The starting design was a 64-residue helical minibinder directed against a phage protein.

Target sequence: MSNTETMTKTSFADYVATQDARNTIQLNIRKYCLMLCDALLMDIERQHPNSGYKFFIEEGRKYHKIVMTDCGGSNSVHAFVDKKTGEVFKPASWKAPAKIVRYNLLSIESREQCFERADWAGGYLYVR

Starting binder sequence: MRDRRLRRIFEHMLPYLRRHYRRPRRLTVRSIRRIIREEFPHLGLDDDEIAFLAIFLARYFRSQ

Computed backbone of the complex, before any changes:
């Protein structure tokens, strides 16, 4: 009996659709993190063309870490983004975000404000 | 899709907007979104990418 009432109604089709929706959300969050990296690079390049700065994602278990490499090659954490919720945090340390949510990349208004205010030095993360 | 794609598109749209609009500093995010949808449908940009480009194009022209 492969098609029990519970298994059939909540199982294969619903399971696939739920996994597809979850995967889409997480892929969108990663996409928005890459956009944020571009925003930060475009911000510093406007001020200092060919500065040598880089921004990239370092994927962890819970968070995407937005990492900045300065012109001397030193890495620092610019921000943390929750891989499942899209919440953006300033760093508290290399390994951990501060607790207060600054933006949410899954909210259209918050995401657009984040991109509008994006600042390579990170000031936009401290004034919320 | 590579993250450099949006940067490359941004860099090509800057001179286009300067050439075709007399006062690009007056272009709003909303008007730039409309321009991208109407004049660049072949790029296949989704609404999120259009919003991103429009925000940064508007930011750029305001800073001039």

The binder sat with its first and third helices against a largely helical face of the target. Binder L6, R7, F10, F52, I55 and F56 covered a hydrophobic patch formed by target M35, A39, L41, M42 and F115. Salt bridges lined the rim, joining binder D46 and D48 to target K31, and binder R7, R33, R59 and R62 to target E45, E112, D43 and E116, respectively. All structures and binding changes were computed, and none was confirmed by measurement. Each variant was built on, and compared with, the current lead, initially the starting design.

The R7E+F52E variant was predicted to bind far more weakly than the current lead. It could not be placed reliably on the target. Binder F52 had rested against target M35, A39, M42 and F115, where a carboxylate would be costly to bury, and E7 would face its former partner, target E45, with a like charge. Either substitution could have been responsible.

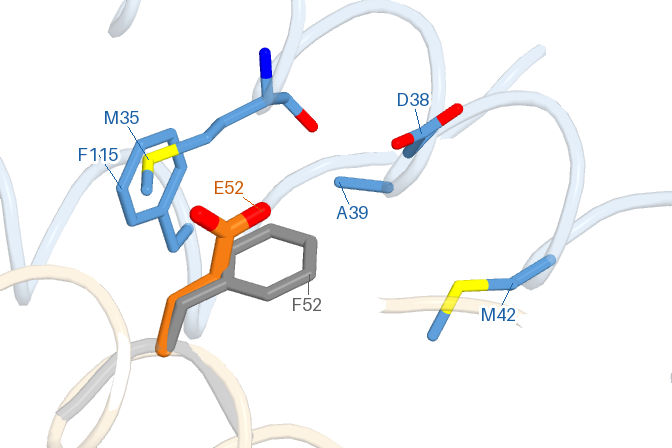
F52E, overlaid on the earlier design's pose near target M35, D38, A39, M42 and F115, with the old side chain gray, the new one orange and target residues blue. In every panel, a dashed line is a polar contact in that particular model; a bond that most other predictions lack is treated as absent in the text.

With R33E+R62K, the binder was expected to hold the target much less firmly. No dependable binding mode emerged. R33E reversed the charge facing target E112, plausibly turning attraction into repulsion, while R62K kept the positive charge but shortened the side chain that had reached target E116.

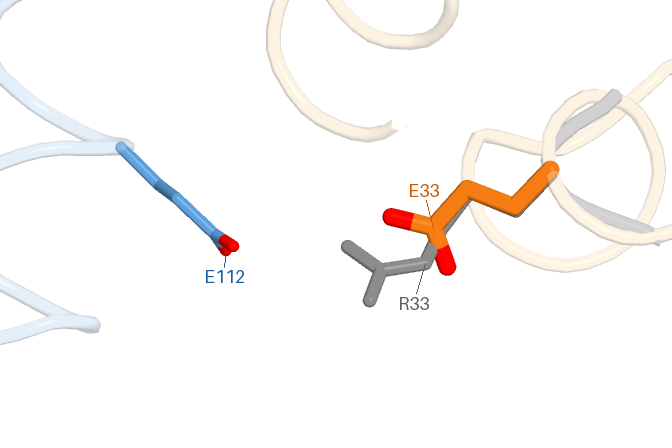
R33E beside target E112.

Were the binder to take on D46L+R62L, the predicted result would be a large loss of binding. The model gave no trustworthy pose. Leucine could replace neither the salt bridge from binder D46 to target K31 nor that from binder R62 to target E116, which may explain the loss.

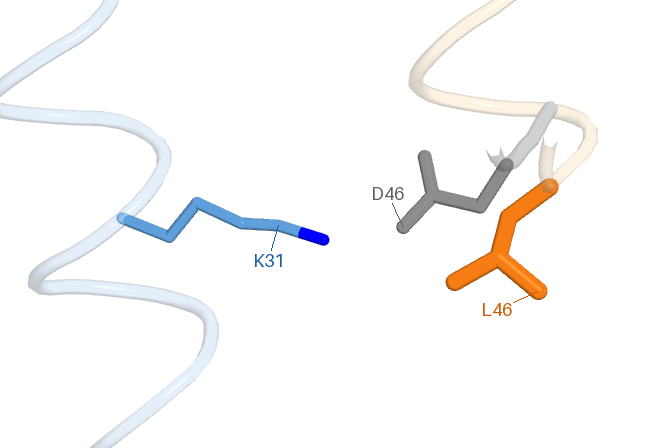
D46L beside target K31.

When A51N+S63V was modeled, the complex was strongly destabilized. The binder's placement became uncertain, although its A51 and S63 had only grazed target E112 and R46, respectively. Such marginal contacts did not explain the result.

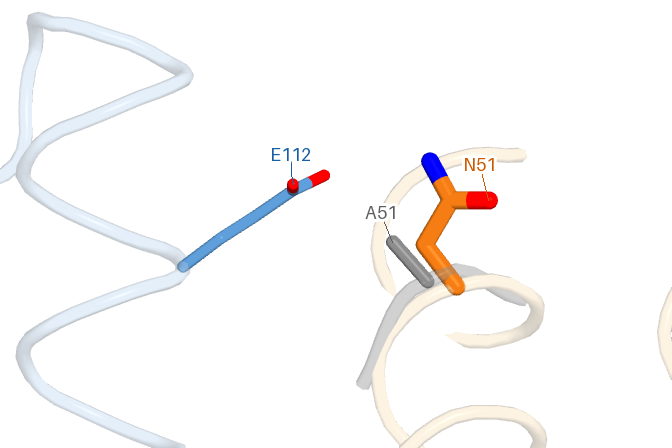
A51N beside target E112.

Predicted binding went down with S31E+R59K. Binder position 31 made no steady contact as either residue. K59 kept hydrogen bonds to the backbone of target E116 and A118 but gave up arginine's other interactions, including the salt bridge to target D43. Binder R7 and F52 also left target M42. These losses probably mattered, but could not be assigned to one substitution.

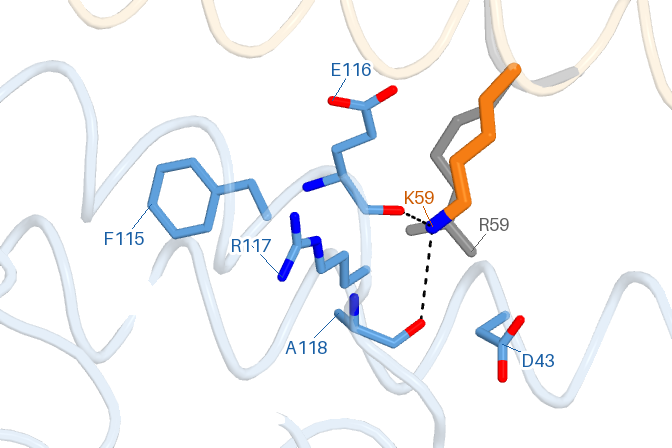
R59K with target D43, F115, E116, R117 and A118.

The modeled complex suggested that D3E+R62H loosened binding. Binder E3 gained a contact with target L34, whereas H62, shorter than arginine and mostly uncharged, no longer reached target E116. The lost salt bridge may have outweighed the new contact.

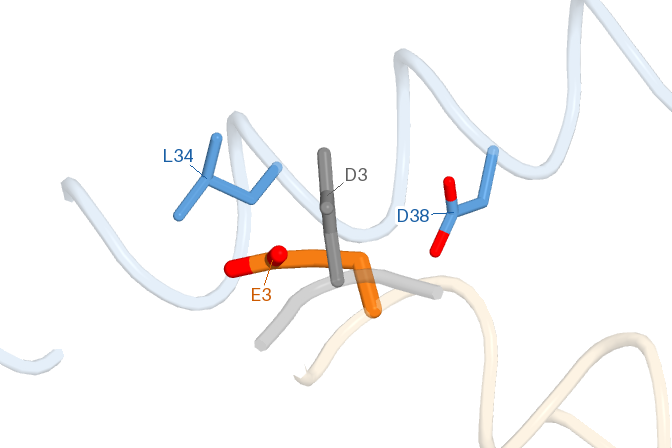
D3E with target L34 and D38.

The D3S variant was predicted to bind more weakly than the current lead. Serine brushed target L34 and D38 where aspartate had made no steady contact, and binder M1 also met L34. However, binder E49 left target M35, and binder R59 lost contacts with target F115 and E116, suggesting an indirect effect on how the binder sat.

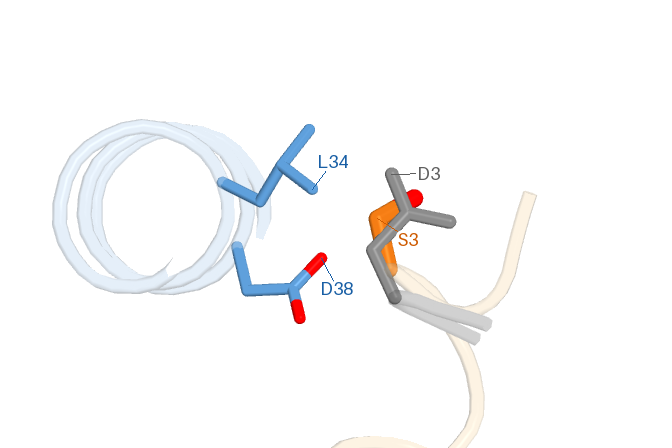
D3S with target L34 and D38.

With F56L, the modeled binder held the target far more firmly. Leucine retained the phenylalanine's contacts with target A39 and M42 but not F115, and binder Y60 came to rest against target R46. Binder R59 lost both its salt bridge to target D43 and its unfavorable proximity to target R46, while binder F52 left target M42. An aliphatic side chain may have let the third helix settle better than a rigid ring did, although these mixed changes hardly explained so large a gain. This variant became the current lead.

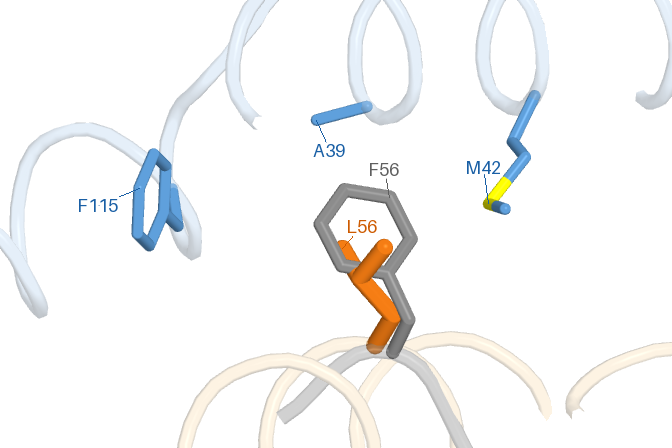
F56L with target A39, M42 and F115.

Adding D3N+E49D would be expected to cause a loss of binding. Binder E49 had lain against target K31 and M35, but the shorter aspartate only skimmed M35, and binder N3 scarcely met target D38. Binder M1 and R2 gained contacts with D38, while binder L6, R7 and Y60 came away from target M35, M42 and R46, respectively. Poorer coverage of the methionines was a plausible cause.

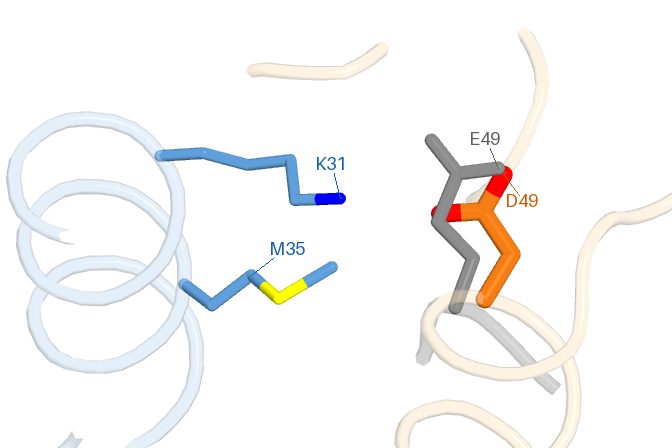
E49D with target K31 and M35.

When E49D+R59L was modeled, the complex was greatly destabilized. Binder D49 formed a salt bridge with target K31 as binder D48 lost its own, and binder L6 and R7 again left the target methionines. L59 touched target E116, but its side chain could not donate arginine's hydrogen bonds to the backbone of E116 and A118. Their loss may explain why this variant fared worse than the other one containing E49D.

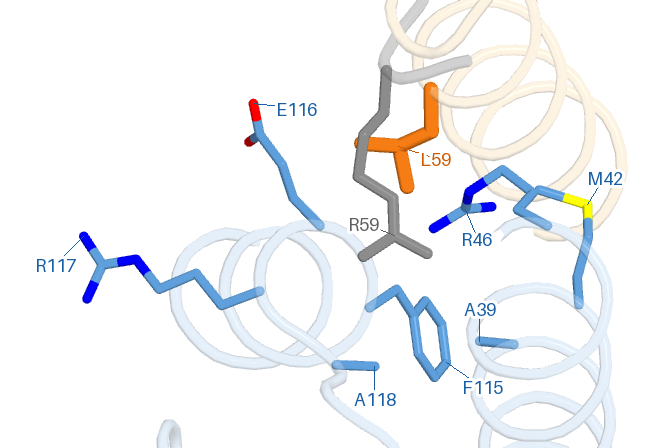
R59L with target A39, M42, R46, F115, E116, R117 and A118.

Predicted binding stayed about level with F10Y+Y60A. Tyrosine at binder position 10 preserved the aromatic contact with target M42. Alanine at position 60 gave up most of the contact with target R46, while binder R59 regained its salt bridge to target D43 and again lay near R46. These effects may have been small or offsetting, and the F56L design remained the current lead.

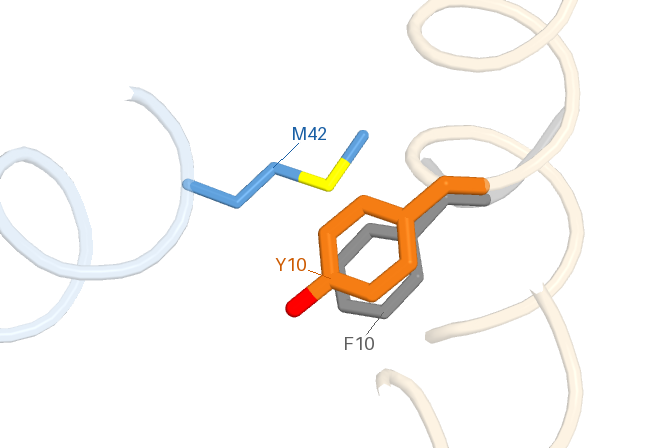
F10Y beside target M42.

The modeled complex suggested that L56M+R59K tightened binding. Binder M56 kept the contacts with target A39 and M42 and also reached F115. Binder K59 retained hydrogen bonds to the backbone of target E116 and A118, added one to that of F115, and lay against E116. Binder F52 returned to target M42. Flexible methionine may have filled the patch more completely, but neither substitution was isolated, and R59K had earlier been part of a weaker variant. Both were carried forward in the current lead.

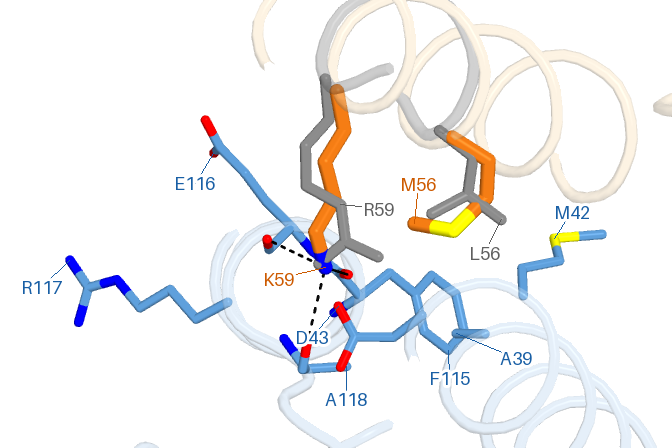
L56M+R59K with target A39, M42, D43, F115, E116, R117 and A118.

The A51D+F52H variant was predicted to bind much more weakly than the current lead. Its position on the target was unresolved. Histidine offered a smaller, more polar ring where binder F52 had spanned target M35, D38, A39, M42 and F115, and binder D51 would bring a negative charge near target E112. Both were plausible liabilities.

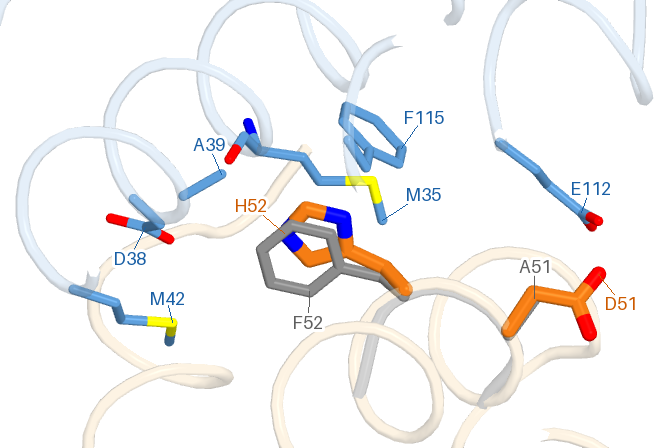
A51D+F52H, overlaid on the earlier design's pose near target M35, D38, A39, M42, E112 and F115.

With R7W+F52R, the binder was expected to hold the target far less firmly. No reliable complex was obtained. Tryptophan could not keep the salt bridge that binder R7 now made with target D38, and arginine at binder position 52 would introduce charge into the hydrophobic patch. Every variant replacing F52 had fared poorly, although each carried a second substitution.

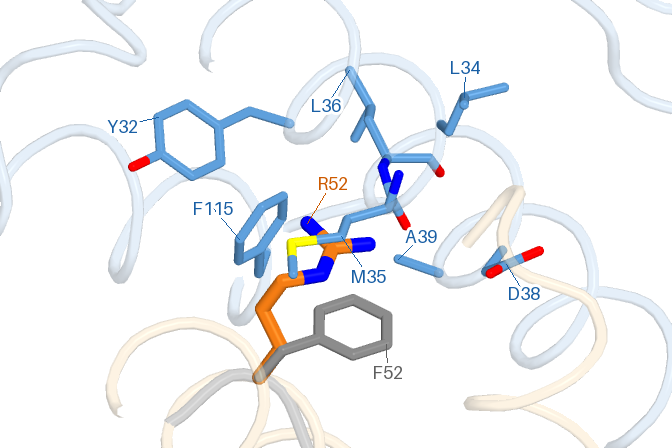
F52R, overlaid on the earlier design's pose near target Y32, L34, M35, L36, D38, A39 and F115.

Were the current lead to take on D3S, predicted binding would be essentially unchanged. Serine again grazed target L34 and D38, but the losses elsewhere seen in the starting design did not recur. Its effect thus appeared to depend on the surrounding interface, and it was not retained.

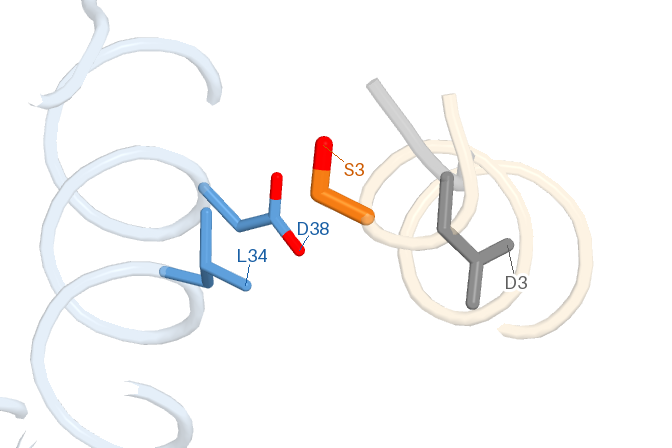
D3S with target L34 and D38.

When H42Q was modeled, the stability of the complex was largely unaffected. Neither histidine nor glutamine at this binder loop position made steady contact with the target, consistent with a site outside the interface. The current lead was kept.

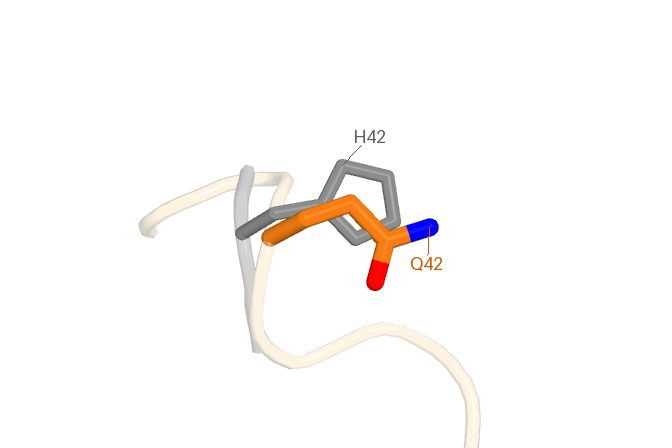
H42Q, with no target residue close enough to be drawn.

Predicted binding held roughly steady with R2K. Binder R2 had formed a salt bridge with target D38 and a hydrogen bond to the backbone of target F55, and lysine maintained neither. These contacts, from a probably mobile chain end, seemed to contribute little. The substitution was not adopted.

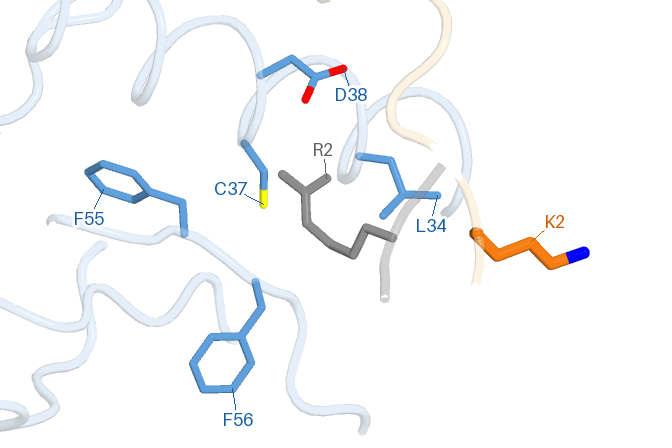
R2K with target L34, C37, D38, F55 and F56.

The modeled complex suggested that R7L did not appreciably change binding. Leucine kept the contact with target M42 but lost those with target L41 and D38, including the salt bridge, while binder S63 gained a hydrogen bond to target R46. A charge at binder position 7 therefore appeared dispensable, which pointed toward position 52 as the likelier cause of the losses with R7E+F52E and R7W+F52R. The current lead stayed as it was.

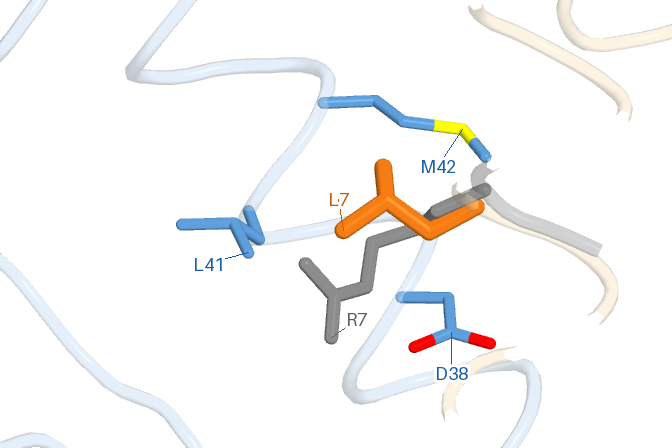
R7L with target D38, L41 and M42.

The Q64Y variant was predicted to bind more weakly than the current lead. The binder's terminal glutamine had only brushed target R46, whereas tyrosine lay against it and hydrogen-bonded to its backbone. The added contacts did not explain the decline, and showed that more contact need not mean better predicted binding.

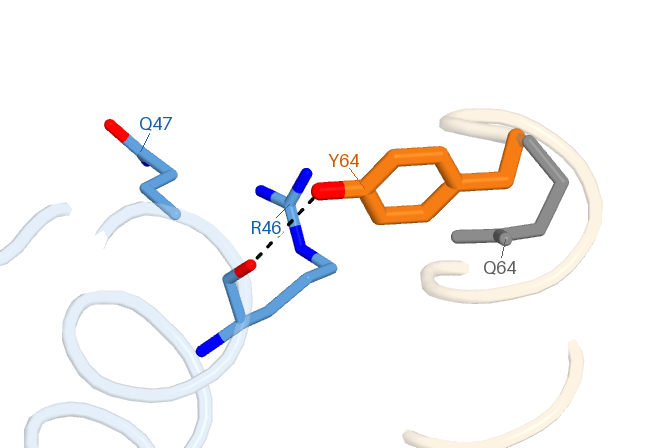
Q64Y with target R46 and Q47.

The best design overall arose from F56L followed by L56M+R59K, and so differed from the start by F56M+R59K. It had a confidently modeled interface and was predicted to bind far more strongly than the starting design.

Final binder sequence: MRDRRLRRIFEHMLPYLRRHYRRPRRLTVRSIRRIIREEFPHLGLDDDEIAFLAIMLAKYFRSQ

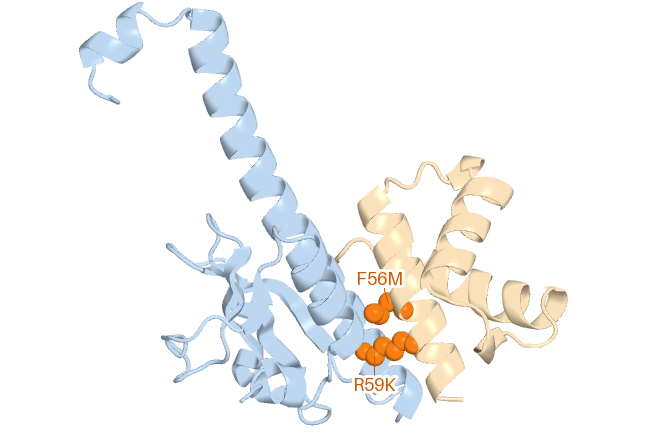
The whole final complex, with the target pale blue, the binder pale orange and the side chains that differ from the start as orange spheres.

The predictions favored a hydrophobic center over target M35, A39, M42 and F115, with phenylalanine at binder position 52, flanked by L6, I55 and an aromatic residue at position 10. At binder position 56, an aliphatic side chain was preferred to phenylalanine, the clearest gain from a single substitution. Binder position 59 appeared to need a long hydrogen-bond donor for the backbone of target F115, E116 and A118, with lysine favored in combination with M56. At the rim, the best design kept binder D46 and D48 against target K31, the longer glutamate at position 49 over target M35, and R33 against target E112. Binder positions 2, 7 and 42 tolerated some change. Mostly on the evidence of paired substitutions, the predictions argued against polar or charged residues at binder position 52, leucine at 59, aspartate at 49, and replacing R33, D46 or R62, as well as against tyrosine at the binder's C-terminus.